The surface that this binder covers runs along a helix of its target, through the following loop and onto an exposed strand edge, mixing hydrophobic patches with charged side chains. The target is a BolA family transcriptional regulator from a Deltaproteobacteria bacterium, possibly a single domain of it. All structures and binding outcomes here come from computer prediction, not from measurement.

Target sequence: MITPEEIKETLAKVLPASLIETQDLTGGGDHWQVIIVSPAFEGRGLLEQQRMVNDALKEAMNSERIHALTMKLYTPAQWEKLGS

Starting sequence of the 93-residue minibinder: NEEDDVKLKLSDEELSRIFDLFFKAADRLLKKNGVSQSELEEAALEPLGRRGNVAIYRQINRGRNAIYVWRITIRRLPSGRFRVERVILRIYR

Modelled complex:
């Protein structure tokens, strides 16, 4: 079981991000969706972006405090288009 | 045999290497199937279990026109290194 604060703090330590949002998908604290906007994703496809996020959260996944992780990953340019 | 029931223990760095193997295997198979990563919009990862020297994961990549579901089996070799033993990809259009 993990908190949204720990997820955000853990990601922020390794990814420069203008936005990190979290959602507990089941209410159980172990199935999460994250939305991340980061310039570190520029020039990378979704699979590499996913690897970067998985690696950032590896301790929580390894300890099974995160049992399932869904992610929506954007560059700042992609995110700006969605908001306009 | 009690050792057969022991859950595979991974350091965080070993898990990091496993995530790199996931990336490489998935990237290779998408390229083989003519799928651009720009088509993908959402990703998910779910561990399915660890036992003995094996870890199994389900990876889901949702695209505009299809959902790609991977079952990836990782084995720890006697040397201590990991190998992607099996990758099963199912495509739902």
């Amino acid at each position: 079981m993990i908190t949204p604060e720990e997820i955000k703090e853990t990601l922020a330590k390794v990814l420069p991000a203008s936005l990190i949002e979290t959602q507990d998908l089941t209410g159980g604290g172990d199935h999460w969706q994250v939305i991340i906007v980061s310039p570190a994703f520029e020039g990378r496809g979704l699979l590499e972006q996913q690897r970067m996020v998985n690696d950032a959260l590896k301790e929580a996944m390894n300890s099974e405090r995160i049992h399932a992780l869904t992610m929506k990953l954007y560059t700042p340019a992609q995110w700006e288009k969605l908001g306009s | 045999n009690e050792e057969d029931d022991v859950k595979l223990k991974l350091s965080d760095e070993e898990l990091s290497r496993i995530f790199d193997l996931f990336f490489k295997a998935a990237d290779r198979l998408l390229k083989k199937n003519g799928v651009s990563q720009s088509e993908l919009e959402e990703a998910a990862l779910e561990p399915l279990g660890r036992r003995g020297n094996v870890a199994i994961y389900r990876q889901i990549n949702r695209g505009r026109n299809a959902i790609y579901v991977w079952r990836i089996t990782i084995r720890r070799l006697p040397s201590g290194r990991f190998r992607v033993e099996r990758v099963i990809l199912r495509i739902y259009r």

The binder's first helix lies against the target from L47 to N62, and its first strand pairs with target L69 and M71 through backbone hydrogen bonds. Each design makes substitutions in the parent sequence, meaning the best one so far. Substituted positions always belong to the binder.

## Design 1

Binder L40 rests on target L46 and L47, binder E42 on target T70 and K72, and binder L45 on target M61. With L to R at position 40, E to Y at 42 and L to I at 45, is the predicted binding tighter or looser?

Much looser. All three new residues only graze the target, and binder L45's backbone hydrogen bonding to target L69 is gone. Weaker strand pairing and lost hydrophobic cover probably both contribute.

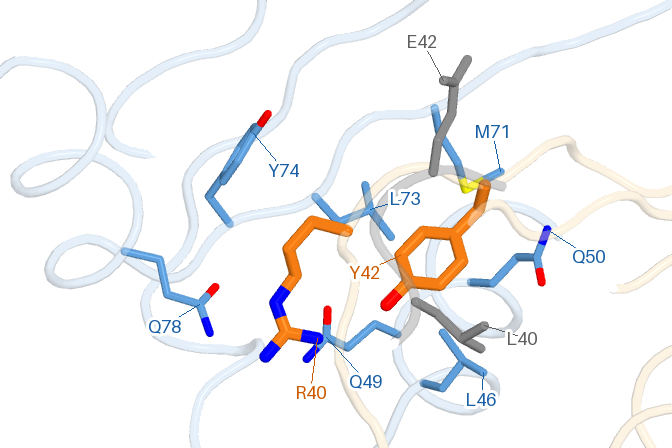
E to Y at 42 and L to R at 40 near target L46, Q49 and M71, with old side chains gray, new ones orange and target residues blue. These views use one predicted model apiece and draw its polar contacts as dashes; the text goes by what most predictions agree on, which may be fewer bonds.

## Design 2

Binder E42, L45 and P47 line the strand, touching target T70 and K72, M61, and H67 respectively. What is the predicted impact of E to W at position 42, L to P at 45 and P to Y at 47?

Binding strength drops sharply, and no reliable complex emerges. Proline at 45 is a plausible culprit, since it lacks the backbone NH used in strand pairing, but it is not tested alone.

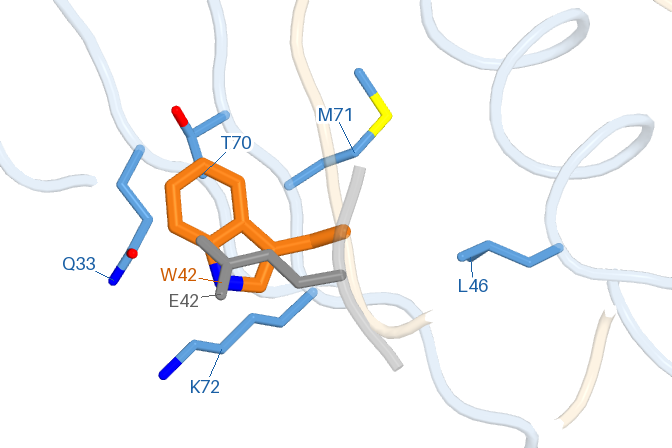
E to W at 42, overlaid on the parent's pose, near target T70, M71 and K72.

## Design 3

Binder L10 makes a backbone hydrogen bond to target N62, and binder F19 lies across target N54, D55, K58 and M61. Say we engineer L to V at position 10, F to H at 19 and E to N at 42, beside target T70 and K72. Is a gain, a loss or no real change expected?

A large loss, with no dependable placement of the binder. The smaller, more polar histidine may fill phenylalanine's place poorly, though the other substitutions could share the blame.

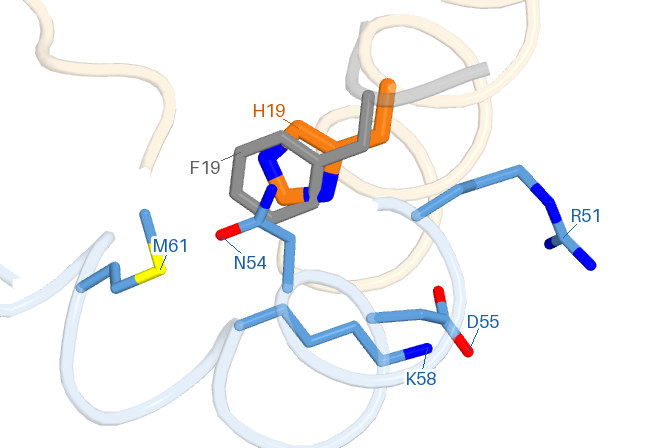
F to H at 19, with target N54, D55, K58 and M61.

## Design 4

Binder D27 grazes target L47, binder Q37 hydrogen-bonds to the backbone of target L46 and L47, and binder L40 covers their side chains. If we make D to Y at position 27, Q to L at 37 and L to Q at 40, do we lose predicted affinity?

Yes, it falls steeply, and the pose becomes uncertain. The swap at 37 and 40 plausibly puts each chemistry in the wrong place: leucine's side chain cannot hydrogen-bond, and glutamine offers less hydrophobic cover.

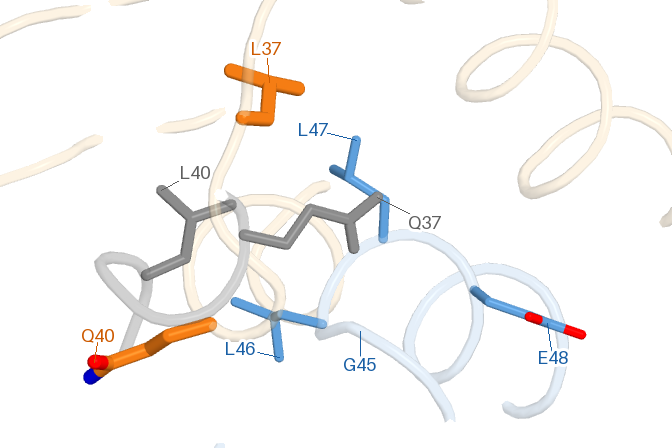
Q to L at 37 and L to Q at 40, overlaid on the parent's pose, near target L46 and L47.

## Design 5

Binder D12 hydrogen-bonds to target N62, binder Q37 to the target backbone, and binder N61 to target Q50. After D to L at position 12, Q to L at 37 and N to L at 61, does the modelled binder hold on more or less avidly?

Less avidly, it seems. Binder L12 touches target K58, E59 and N62, and the other new leucines touch target L47, but none retains the hydrogen bonding. The packing apparently does not repay the combined loss.

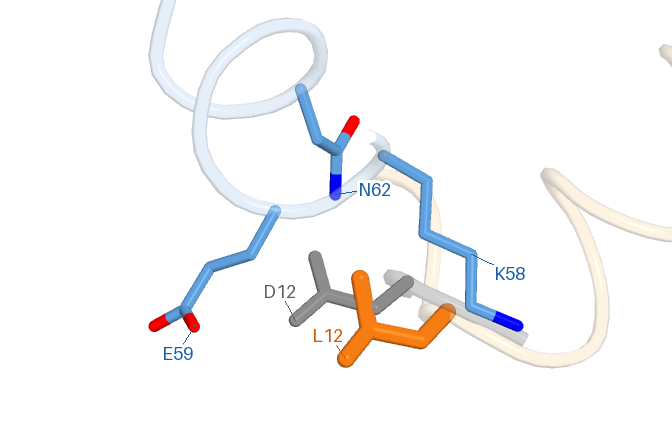
D to L at 12, with target K58, E59 and N62.

## Design 6

Binder L10 meets target N62, binder E42 meets target T70 and K72, and binder P47 meets target H67. Is a design with L to T at position 10, E to Q at 42 and P to Q at 47 predicted to bind worse than the parent sequence?

Yes, far worse. Without a trustworthy pose the cause stays open, although removing the negative charge near target K72 may matter.

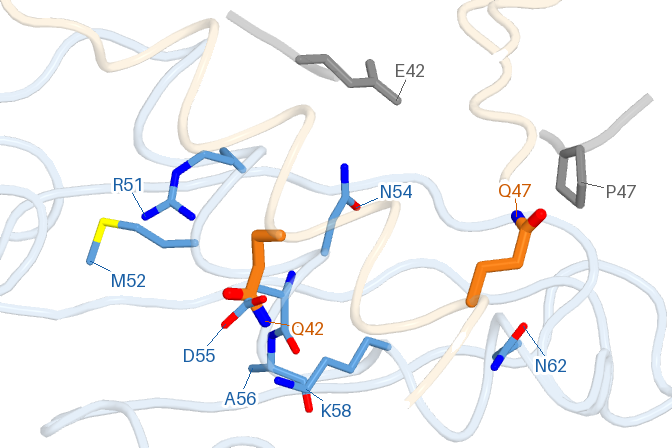
E to Q at 42 and P to Q at 47, overlaid on the parent's pose, with target residues including R51, D55 and K58.

## Design 7

Binder D12 and L15 both contact target K58 and N62, L15 also reaches target M61, and binder Q37 bonds to the target backbone. Do D to E at position 12, L to E at 15 and Q to Y at 37 give a tighter or a looser predicted complex?

A far looser one, with no settled arrangement. Glutamate at 15 would press a charge against methionine, and tyrosine is unlikely to reproduce glutamine's hydrogen bonds.

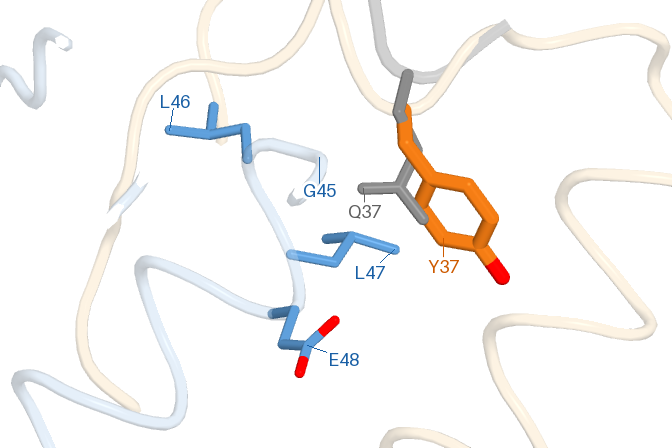
Q to Y at 37, overlaid on the parent's pose, near target G45 to E48.

## Design 8

Binder F23 sits on target L47, E48 and R51, binder D27 brushes target L47, and binder E46 touches target A68. How do F to R at position 23, D to V at 27 and E to M at 46 affect computed binding strength?

It decreases greatly, and the binder cannot be placed with confidence. Arginine at 23 would face target R51, so repulsion is one possible cause.

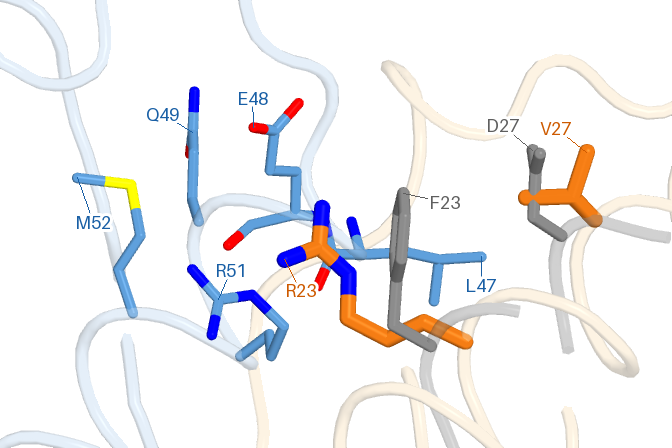
F to R at 23 and D to V at 27, overlaid on the parent's pose, near target L47, E48 and R51.

## Design 9

Binder S11 skims target N62, binder S16 hydrogen-bonds to target D55, and binder Q37 to the backbone of target L46 and L47. Suppose we introduce S to T at position 11, S to D at 16 and Q to D at 37. Predicted gain, loss or no real change?

A heavy loss. Binder T11 changes little, while D16 gains a salt bridge to target K58 but sits near the like charge of target D55. Binder D37, probably too short for the old hydrogen bonds, touches only target G45.

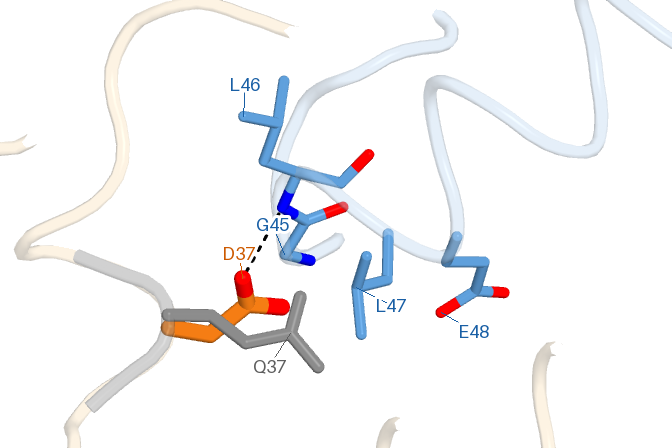
Q to D at 37, with target G45 to E48.

## Design 10

If we make only F to D at position 23, replacing the ring that lies on target L47, E48 and R51, is affinity expected to fall?

Yes, by a lot. Binder D23 and D20 both form salt bridges with target R51, but the ring's packing disappears, as does the backbone hydrogen bond from binder A44 to target Q50. In this parent sequence, charge pairing seems unable to replace the cover over target L47.

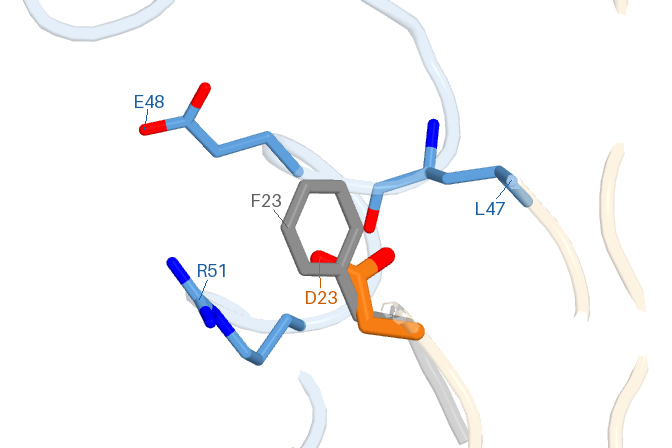
F to D at 23, with target L47, E48 and R51.

## Design 11

Binder K7 forms a salt bridge with target E64. After K to E at position 7, is predicted binding more or less avid?

Less avid. Two negative charges now sit close together, and turning attraction into repulsion is the likely reason.

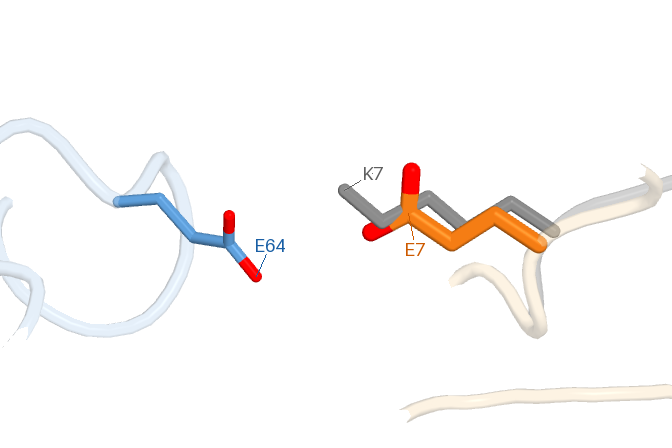
K to E at 7, with target E64.

## Design 12

Binder F19 spans target N54, D55, K58 and M61, binder Q37 bonds to the target backbone, and binder A44 contacts target Q50 and T70. With F to M at position 19, Q to E at 37 and A to S at 44, is the design computed to bind worse than its parent?

Yes, it is worse. Binder E37 preserves glutamine's contacts, and S44 still touches target T70 but loses the bond to target Q50. Binder M19 finds no lasting contact, making the missing ring the leading suspect.

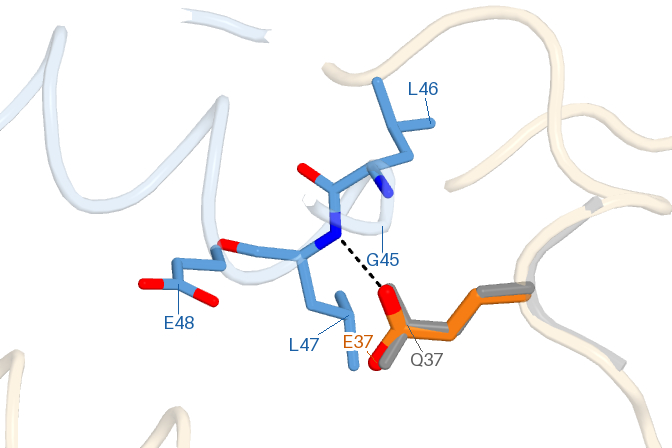
Q to E at 37, with target G45 to E48.

## Design 13

Binder N61, on the second strand, hydrogen-bonds to target Q50. Does N to F at position 61 make a tighter or a looser binder in the prediction?

Tighter, and this becomes the parent sequence. The ring gives up that bond and settles on target L47, and binder D20 pairs with target R51. That salt bridge also appears in weaker designs, so hydrophobic cover is the likelier explanation. Leucine here also reached target L47 in design 5, where the accompanying substitutions may have masked any benefit.

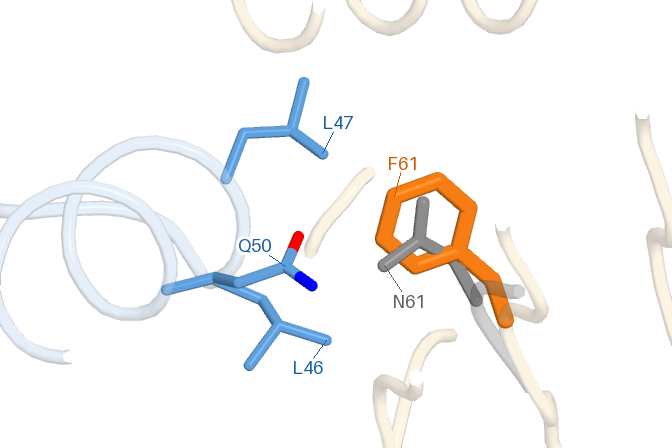
N to F at 61, with target L46, L47 and Q50.

## Design 14

Binder A25 has no lasting target contact, A44 touches target T70, and P47 touches target H67. What happens to predicted binding strength with A to E at position 25, A to S at 44 and P to F at 47?

It increases, and all three are carried forward. Binder S44 hydrogen-bonds to target T70, while F47 leans on target E64 and pairs its backbone with target H67. Binder E25 stays out of contact. Replacing proline frees a backbone NH, which probably extends the strand pairing, though no substitution can be credited alone.

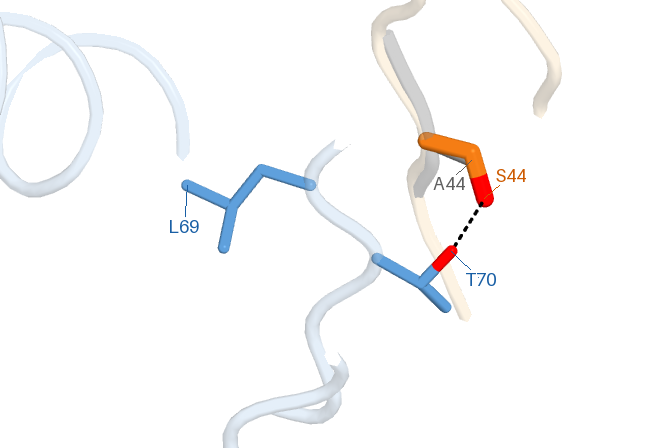
A to S at 44, with target L69 and T70.

## Design 15

Say we engineer F to Y at position 19, adding a hydroxyl to the ring that rests on target N54, D55, K58 and M61. Is the prediction a gain, a loss or no real change?

A loss. The tyrosine contacts target R51 and N54 instead, and binder L15 loses touch with target M61. The hydroxyl seems to suit this site poorly and displace the ring.

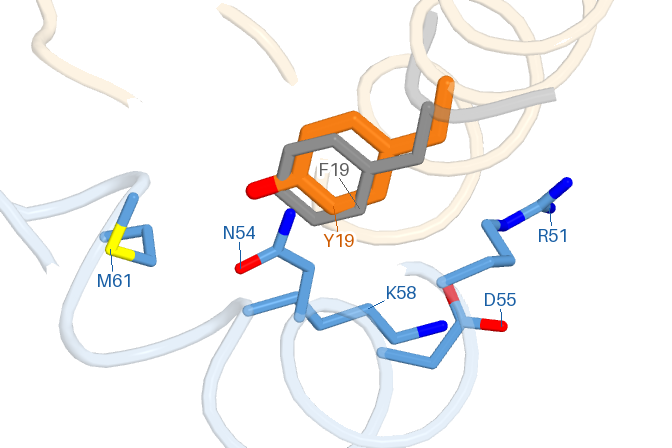
F to Y at 19, with target R51, N54, D55, K58 and M61.

## Design 16

Binder F23 covers target L47, E48 and R51, binder L30 touches target L47, and binder E46 touches target A68. If we make F to W at position 23, L to M at 30 and E to D at 46, do we lose modelled affinity?

Yes, it falls. Binder W23 and M30 keep the same partners, but the shorter D46 hardly reaches the target, and binder S11 loses a backbone hydrogen bond to target N62. These modest differences do not single out a cause.

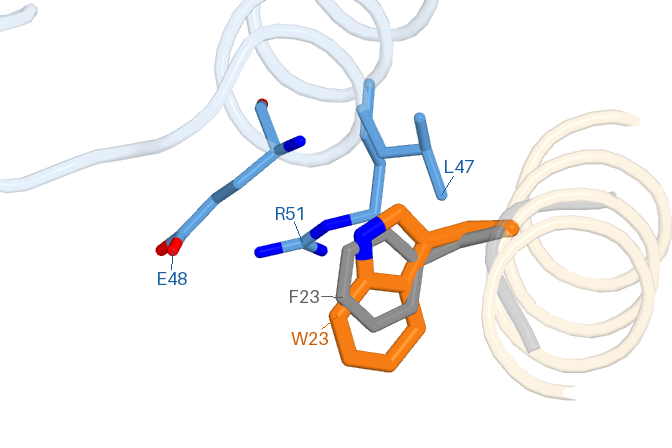
F to W at 23, with target L47, E48 and R51.

## Design 17

Binder F22 has no stable target contact, F23 lies on target L47, E48 and R51, and F47 meets target E64 and H67. After F to L at position 22, F to D at 23 and F to N at 47, is binding expected to be more or less avid?

More avid, so this is the new parent sequence. Binder D23 forms a salt bridge with target R51, N47 hydrogen-bonds to target E64 while keeping its backbone pairing, and L22 remains out of contact. Aspartate at 23 was very costly in design 10. Perhaps binder F61 now supplies the cover for target L47, or the accompanying substitutions outweigh a continuing cost.

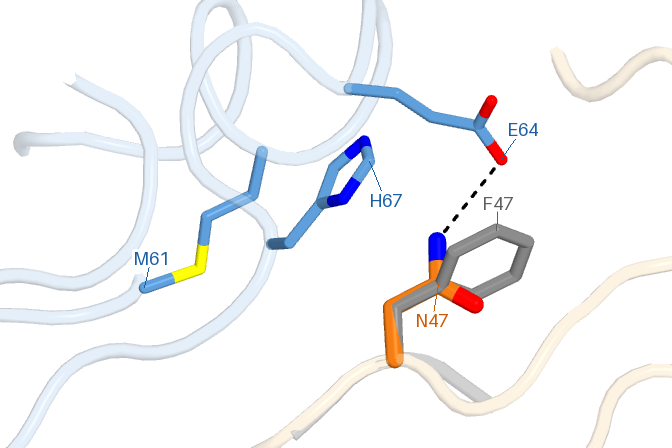
F to N at 47, with target M61, E64 and H67.

## Design 18

Binder D20 pairs with target R51, binder A26 touches target L47, and binder L45 bonds through its backbone to target L69. Is the design with D to K at position 20, A to G at 26 and L to S at 45 a worse predicted binder than its parent?

Yes, it is worse. Binder K20 touches target R51 without a salt bridge, G26 scarcely reaches target L47, and S45 keeps the backbone pairing. The charge reversal and glycine's tendency to loosen helices are both plausible causes.

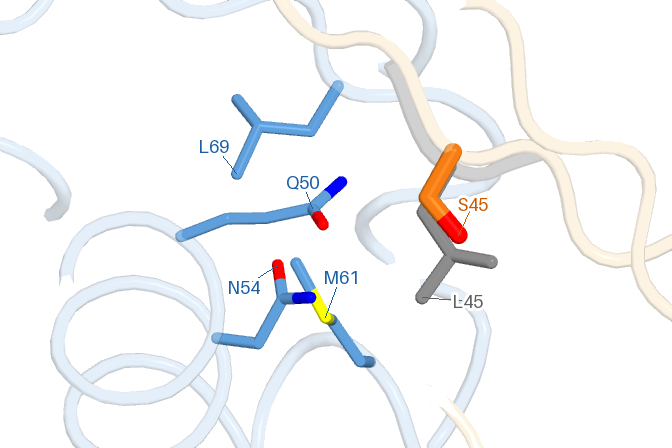
L to S at 45, with target Q50, N54, M61 and L69.

## What this target wants

Design 17 is the best overall, with a confidently modelled interface and much stronger predicted binding than the start. It carries L22, D23, E25, S44, N47 and F61.

Final sequence: NEEDDVKLKLSDEELSRIFDLLDKEADRLLKKNGVSQSELEEASLENLGRRGNVAIYRQIFRGRNAIYVWRITIRRLPSGRFRVERVILRIYR

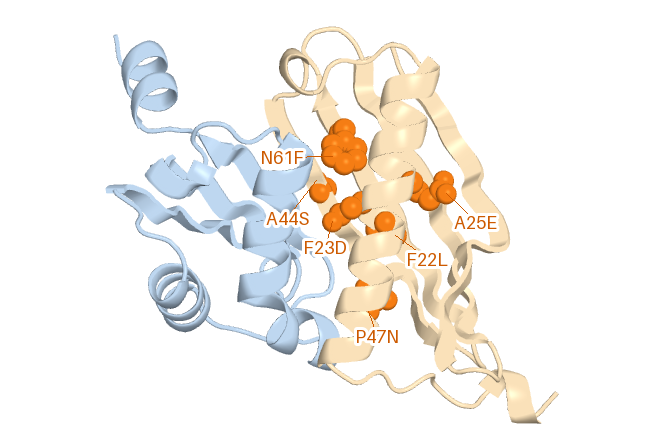
The final complex, with the target pale blue, the binder pale orange and side chains that differ from the start as orange spheres.

The predictions favor hydrophobic cover over target L46 and L47, supplied by binder A26, L30, L40 and F61, with binder Q37 bonding to the backbone there. Along the target helix they favor leucine at binder position 15 and phenylalanine at 19. At the strand edge they favor backbone pairing through binder positions 43, 45 and 47, with serine at 44 for target T70 and asparagine at 47 for target E64. Every design that replaces binder E42 fares far worse, though always alongside other substitutions.

The favored charges complement the target: lysine at binder position 7 for target E64, and aspartate at 20 for target R51. Aspartate at 23 succeeds only in a design that includes F61 and other changes. The predictions argue against like charges facing each other, a hydroxyl on the ring at 19, proline within the paired strand, and leaving the target's leucine patch uncovered.